# Designing a minibinder for the CBM2 domain of endoglucanase A

Our target was the CBM2 domain of endoglucanase A from Thermobispora bispora.

Target sequence: QPPAGRACEATYALVNQWPGGFQAEVTVKNTGSSPINGWTVQWTLPSGQSITQLWNGDLSTSGSNVTVRNVSWNGNVPAGGSTSFGFLGSGTGQLSSSITCSAS

Starting binder: QETFQFKSEEDALDFAKYMQAFTELAQEPGLSKKEIMRRVVRKVRKEGKKSYEFLKRLMLGSSSFIRSVKQVLGITEEEYRKLAKEVLNQ

Backbone model:
């Protein structure tokens, strides 16, 4: 049974921008009191934005819905700890929805 | 808090390419952390001086690149700094 309340938070940051593209990093923080053994980050892409390359995460998309799951080396995050993934995208790099995190 | 900013698609594509190289080599059995880093640096150096200088700038000055490589290799900040200095000074 998962701990009460939210166990992880995802924070979006733009690293670089140029005409037509951007680079972003998402930090996944374990906000619970126990280690987590897997995380899933989700958000919705704004119109005109796409993800072209992603590292330190396992990307899947369905229409504008983005899901990024941990990879084998970054799913175990101690309480209070953090990990991250990064990506390149097309468009301006603005989010149109909140970014969410689920922990296992 | 990125102290090292890039505003070109080419630089961002190279960033991603170098991260992919670290990731691929880190999955090979039998390579030490130092040898993984050496192989990435050597591969990029063969691409040319411009690519090598950019990789050096990333490895020494890009917080996001350093953070990403540290997690792929499973090493501490202190270990990373030691290895990067050794490998980049060869």
């Amino acid at each position: 049974q998962p701990p009460a309340g939210r166990a992880c938070e995802a924070t979006y940051a733009l690293v670089n921008q140029w005409p037509g593209g951007f680079q972003a990093e998402v930090t996944v923080k374990n906000t619970g009191s126990s280690p987590i053994n897997g995380w899933t980050v989700q958000w919705t892409l704004p119109s005109g934005q796409s993800i072209t390359q992603l590292w330190n995460g396992d990307l899947s998309t369905s229409g504008s819905n983005v899901t990024v799951r941990n990879v084998s080396w970054n799913g175990n995050v101690p309480a209070g700890g953090s990990t991250s993934f990064g990506f390149l995208g097309s468009g301006t790099g603005q989010l149109s929805s909140s970014i969410t995190c689920s922990a296992s | 808090q990125e102290t090292f900013q890039f505003k070109s698609e080419e630089d961002a594509l190279d960033f991603a390419k170098y991260m992919q190289a670290f990731t691929e080599l880190a999955q090979e059995p039998g390579l030490s952390k130092k040898e993984i880093m050496r192989r990435v640096v050597r591969k990029v150096r063969k691409e040319g001086k411009k690519s090598y200088e950019f990789l050096k700038r990333l490895m020494l000055g890009s917080s996001s690149f350093i953070r990403s490589v540290k997690q792929v290799l499973g090493i501490t900040e202190e270990e990373y700094r030691k290895l990067a200095k050794e490998v980049l000074n060869q």

Every structure and outcome here was predicted by computer, and none was measured in an experiment.

## 1. E9I

We began with E9I, and this binder was predicted to bind slightly more strongly than the starting design. In helix 1, the glutamate had rested against target W18, whereas isoleucine only grazed it. The gain may have come from the nearby binder loop, where F6 reached W18 and Q5 engaged target V15 and N16. This became the reference, our best design so far.

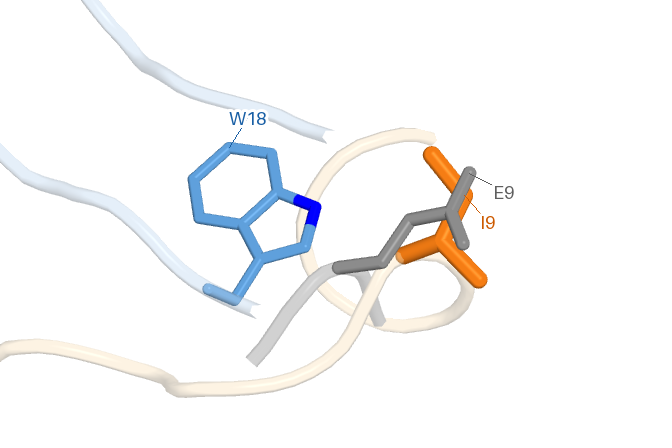
E9I beside target W18, with the old side chain gray, the new one orange and the target blue. Dashes in these pictures mark polar contacts in a single prediction; the text counts only contacts that most of the models share.

## 2. F4V and I9E

Next came a design carrying F4V and I9E, which underperformed the reference in predicted binding. Binder position 4 made no lasting contact with either side chain. Glutamate returned to target W18 and the newly gained loop contacts vanished, suggesting that the reversal contributed. We kept I9.

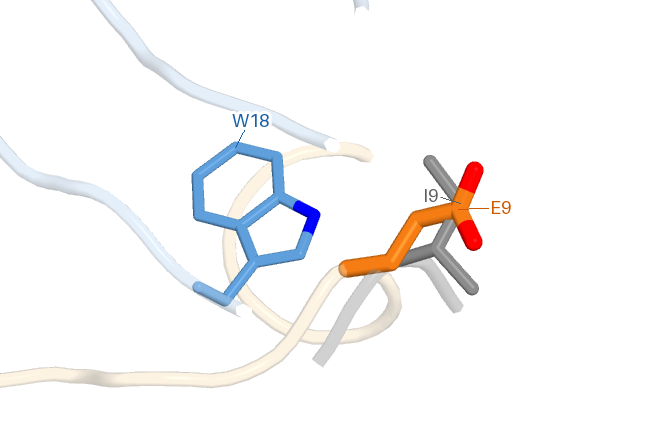
I9E next to target W18.

## 3. S64Q and S68Q

With S64Q and S68Q, the binder was expected to bind far less avidly. These helix 4 serines had hydrogen-bonded to target Q23 and W55, respectively. Glutamines may have been too long to fit, but there was no reliable structure in which to check.

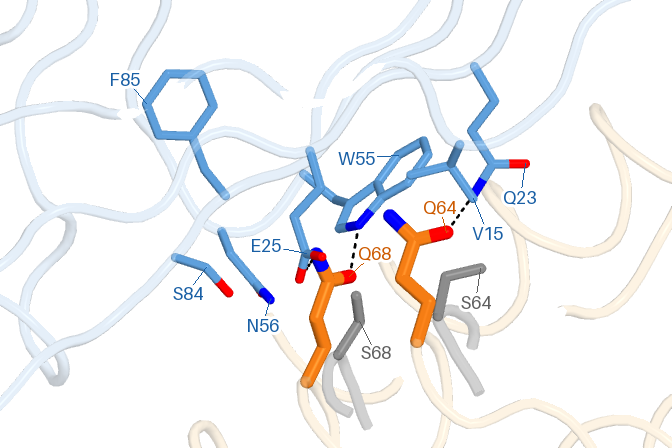
S64Q and S68Q among target residues including Q23, W55 and N56.

## 4. Q5L

We evaluated Q5L, and predicted binding was far weaker than the reference's. The loop glutamine had touched target N16 and hydrogen-bonded to the backbone of target V15. A leucine side chain cannot form that bond, although this explanation stayed tentative because the binder could not be placed reliably.

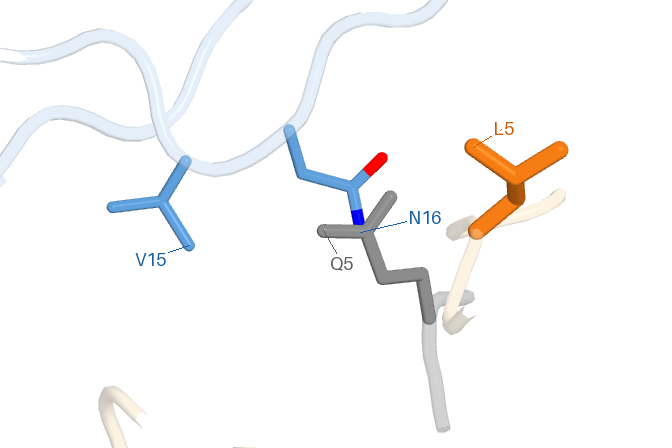
Q5L near target V15 and N16.

## 5. S68N and Q71L

The design carrying S68N and Q71L fell far below the reference in predicted binding. Binder N68 still hydrogen-bonded to target W55 and N56. Leucine, however, exchanged binder Q71's hydrogen bonds to target N74 and S84 for simple contact with W73 and S84. Losing that polar network was a plausible cause.

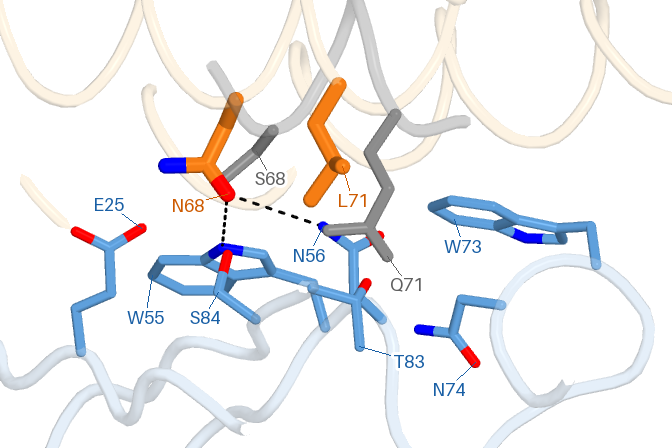
S68N and Q71L with target residues including W55, N56, W73, N74 and S84.

## 6. F6L and A12P

With F6L and A12P, the modelled binder held the target far less tightly. Binder L6 lay against target W18 and P19, but its backbone no longer bonded to target N16. Binder P12 still met target W18 and L88, though proline may have strained helix 1. Either substitution could have been responsible.

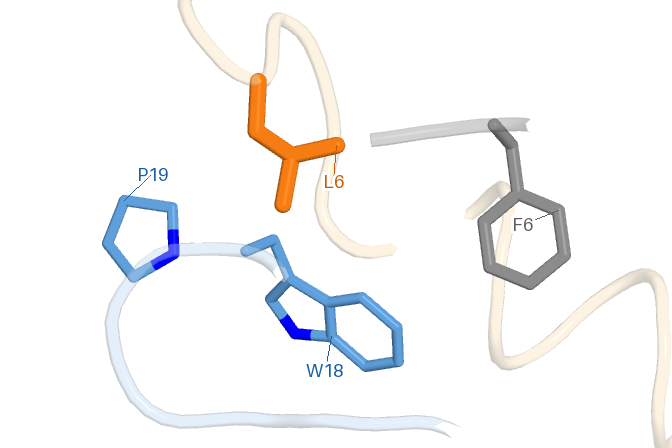
F6L near target W18 and P19, with the old binder superimposed on the new pose.

## 7. Q27L and S68H

Q27L and S68H gave a binder predicted to bind about as strongly as the reference. Binder position 27 stayed against target W73, while H68 leaned on target W55 and hydrogen-bonded to N56. Position 68 could apparently accommodate a larger side chain, but neither substitution was kept.

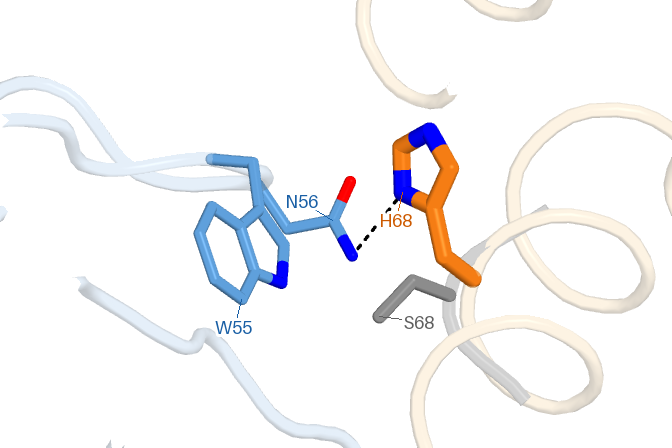
S68H beside target W55 and N56.

## 8. I9E and T23I

Carrying I9E and T23I, the next design slightly outperformed the reference in predicted binding. Binder E9 settled back against target W18, and I23 met target W73, as threonine had. Replacing a hydroxyl with hydrocarbon may have suited that aromatic ring, although T23I was never tested alone. This became the reference.

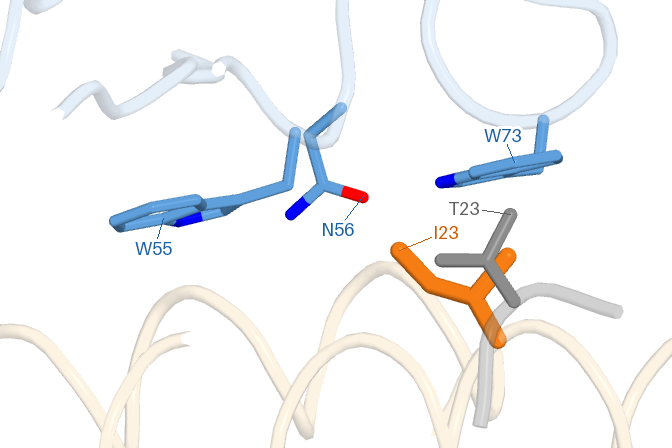
T23I with target W55, N56 and W73.

## 9. E9W and I23W

With E9W and I23W, we obtained a binder expected to bind far less avidly. Binder W9 spread across target W18, G20, G21 and L88 through S90, and W23 remained on target W73. Meanwhile, binder A16 lost target W55 and L88. Perhaps the bulky rings propped the middle of helix 1 away from the surface.

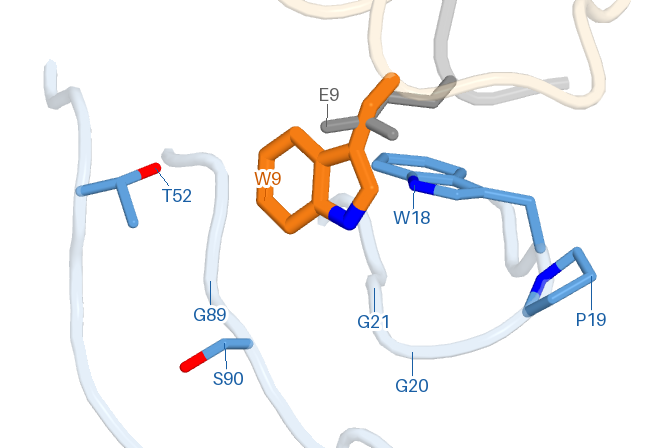
E9W among target residues including W18, G20, G21, G89 and S90.

## 10. I23D and Q71N

We evaluated I23D and Q71N, and predicted binding weakened. Binder D23 bonded to the backbone of target N56 but put a charge beside target W55 and W73, probably at a cost in lost hydration. The shorter binder N71 bonded to target T83 and S84 but no longer to N74.

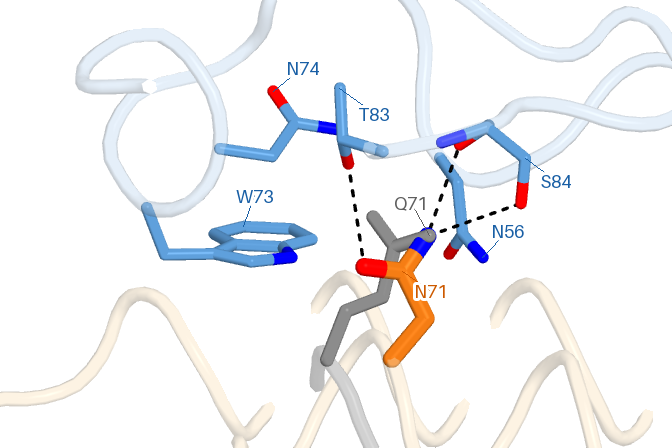
Q71N with target N56, W73, N74, T83 and S84.

## 11. E9V

The design carrying E9V roughly matched the reference in predicted binding. Valine sat against target W18 as glutamate had, suggesting that this contact needed no charge. We stayed with E9.

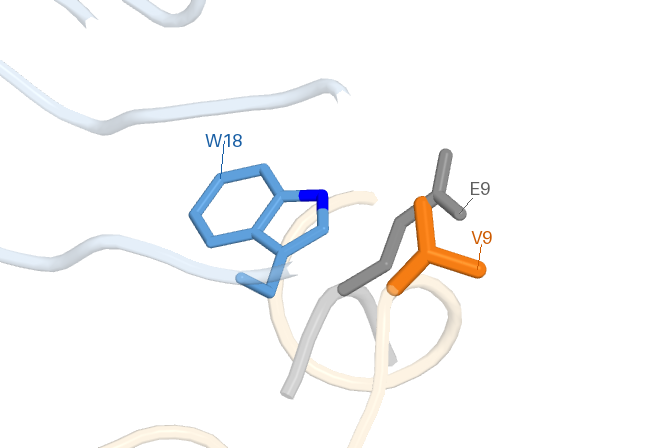
E9V beside target W18.

## 12. F6L, A12G and I23T

With F6L, A12G and I23T, the binder was expected to bind much as before. Binder L6 kept the backbone bond to target N16, G12 only skimmed target W18 and L88, and T23 stayed on target W73. None was retained, but leucine's acceptance here hinted that proline had been the greater problem in design 6.

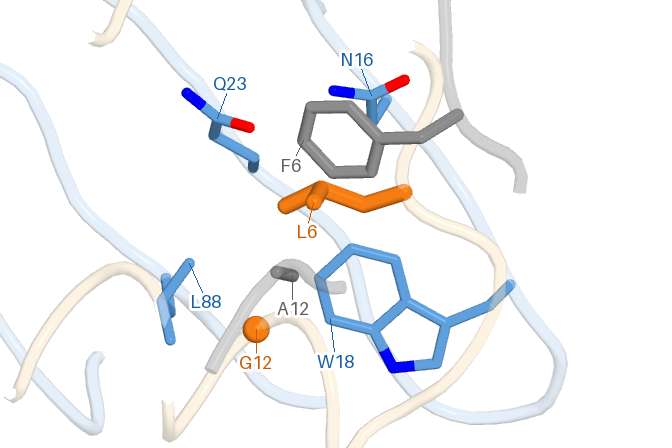
F6L and A12G near target N16, W18, Q23 and L88.

## 13. E9L and F15N

E9L and F15N gave far weaker predicted binding than the reference. Binder L9 preserved contact with target W18. Binder F15 had lain against target Q23 and W55, whereas asparagine offered only a hydrogen bond to Q23. Since position 9 had accepted other aliphatic residues, the missing aromatic ring was the likelier cause.

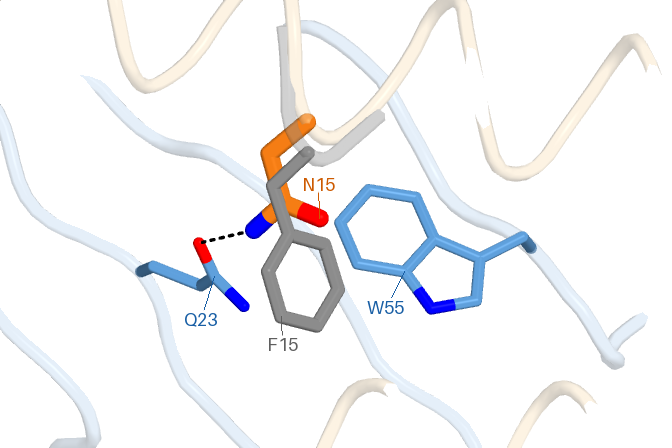
F15N with target Q23 and W55.

## 14. R67Y

The binder carrying R67Y underperformed the reference in modelled binding. Arginine had formed a salt bridge from helix 4 to target E25. Tyrosine instead touched target T83 and S84 and bonded to the backbone of S82 and T83. Those neutral contacts apparently could not replace the charge pair.

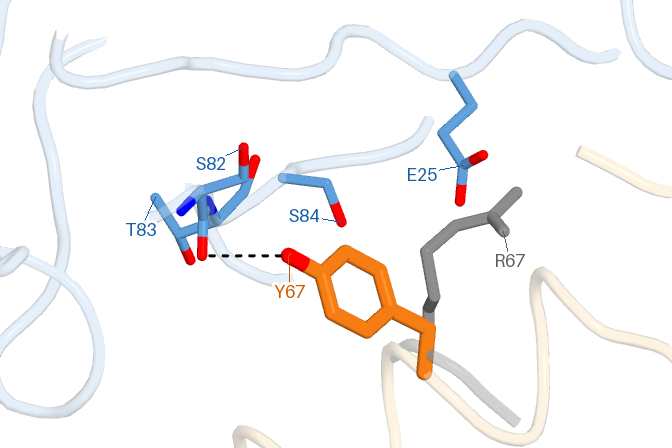
R67Y with target E25, S82, T83 and S84.

## 15. T3L, F4V and M19I

With T3L, F4V and M19I, the binder was predicted to bind slightly more avidly. In its loop, L3 had no stable partner and V4 just brushed target N16. Binder I19 took over methionine's contact with target W55, while binder S68 regained hydrogen bonds to W55 and N56. The less flexible isoleucine may have helped, but we could not separate the substitutions. All three entered the reference.

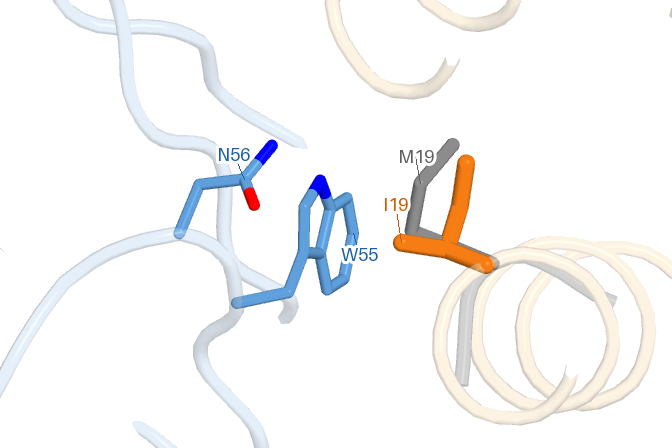
M19I beside target W55 and N56.

## 16. E2D, I23T and L25V

We evaluated E2D, I23T and L25V, and predicted binding was about unchanged. Binder positions 2 and 25 had no persistent contact with the target before or after, and T23 maintained the contact with target W73. The reference stood.

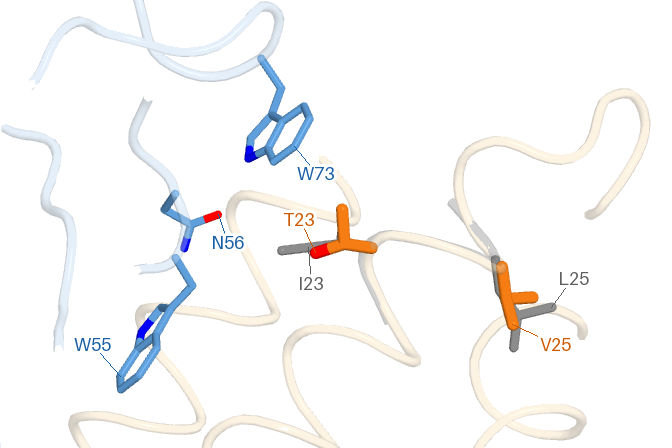
I23T and L25V with target W55, N56 and W73.

## 17. F54L and S63G

The design carrying F54L and S63G slightly outperformed the reference in predicted binding. Neither binder position, in helices 3 and 4 respectively, engaged the target before or after. Neighbouring S64 gained contact with target V15, but the contacts offered no firm explanation. This became the reference.

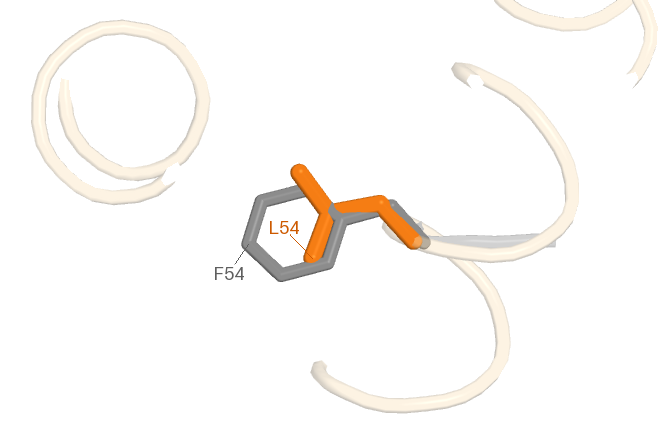
F54L, with no target residue near enough to draw.

## 18. K43R, K70S and Y80F

With K43R, K70S and Y80F, the binder was expected to hold the target about as well as before. None of these side chains, old or new, made lasting contact with the target, which fitted the outcome. None was carried forward.

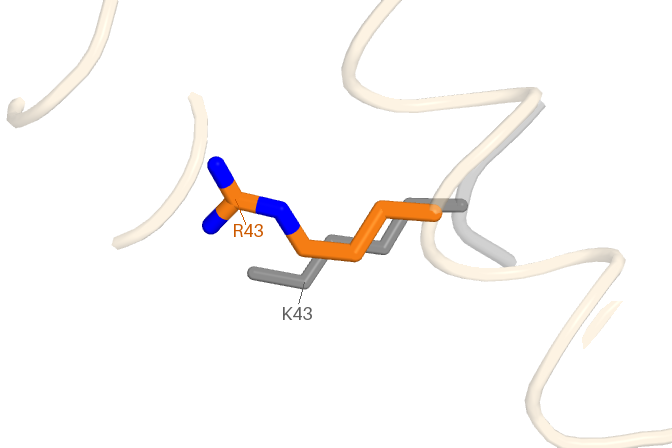
K43R, with no target residue close enough to appear.

## 19. I23T and L25V

I23T and L25V gave slightly weaker predicted binding than the reference. Binder position 25 remained outside the interface, and threonine again replaced isoleucine against target W73. Both substitutions had appeared without penalty in design 16, so any preference for isoleucine was probably small.

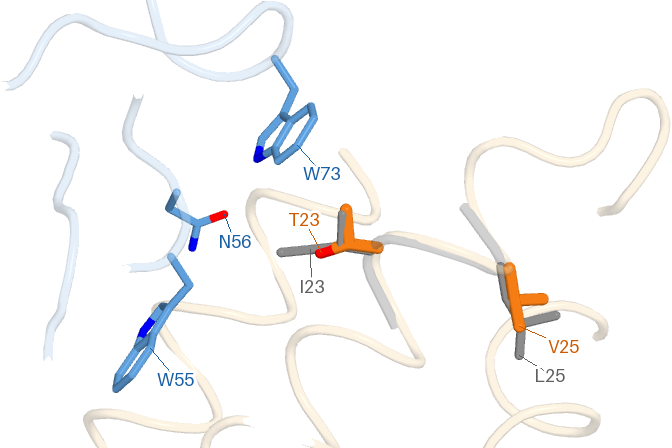
I23T and L25V shown with target W55, N56 and W73.

## What the predictions favored

Design 17 was the best overall. Through individually slight gains, it reached far better predicted binding than the start. It carried T3L, F4V, M19I, T23I, F54L and S63G, with glutamate restored at position 9.

Final binder: QELVQFKSEEDALDFAKYIQAFIELAQEPGLSKKEIMRRVVRKVRKEGKKSYELLKRLMLGSGSFIRSVKQVLGITEEEYRKLAKEVLNQ

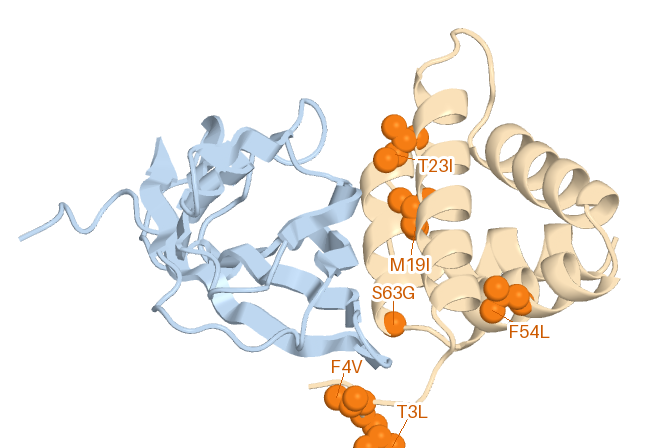
The final complex, with the target pale blue, the binder pale orange and side chains that differ from the start as orange spheres.

So what did this target want? The predictions favored a largely nonpolar helix 1 covering its tryptophans: binder E9 and A12 on target W18, binder F15, A16 and I19 on target W55, and binder I23, joined by V72 from helix 4, on target W73. Binder position 15 appeared to want its aromatic ring, position 9 accepted glutamate, valine or isoleucine, and position 23 leaned mildly toward isoleucine over threonine.

On helix 4, they favored polar partners: binder R67 for target E25, a hydrogen-bonding residue such as S68 for target W55 and N56, and binder Q71 for target N74 and S84.

They disfavored replacing binder R67 with tyrosine or Q5 with leucine. With less certainty, because the substitutions came in pairs, they also argued against proline at 12, asparagine at 15, aspartate at 23, leucine or asparagine at 71, glutamines at both 64 and 68, and tryptophans at both 9 and 23.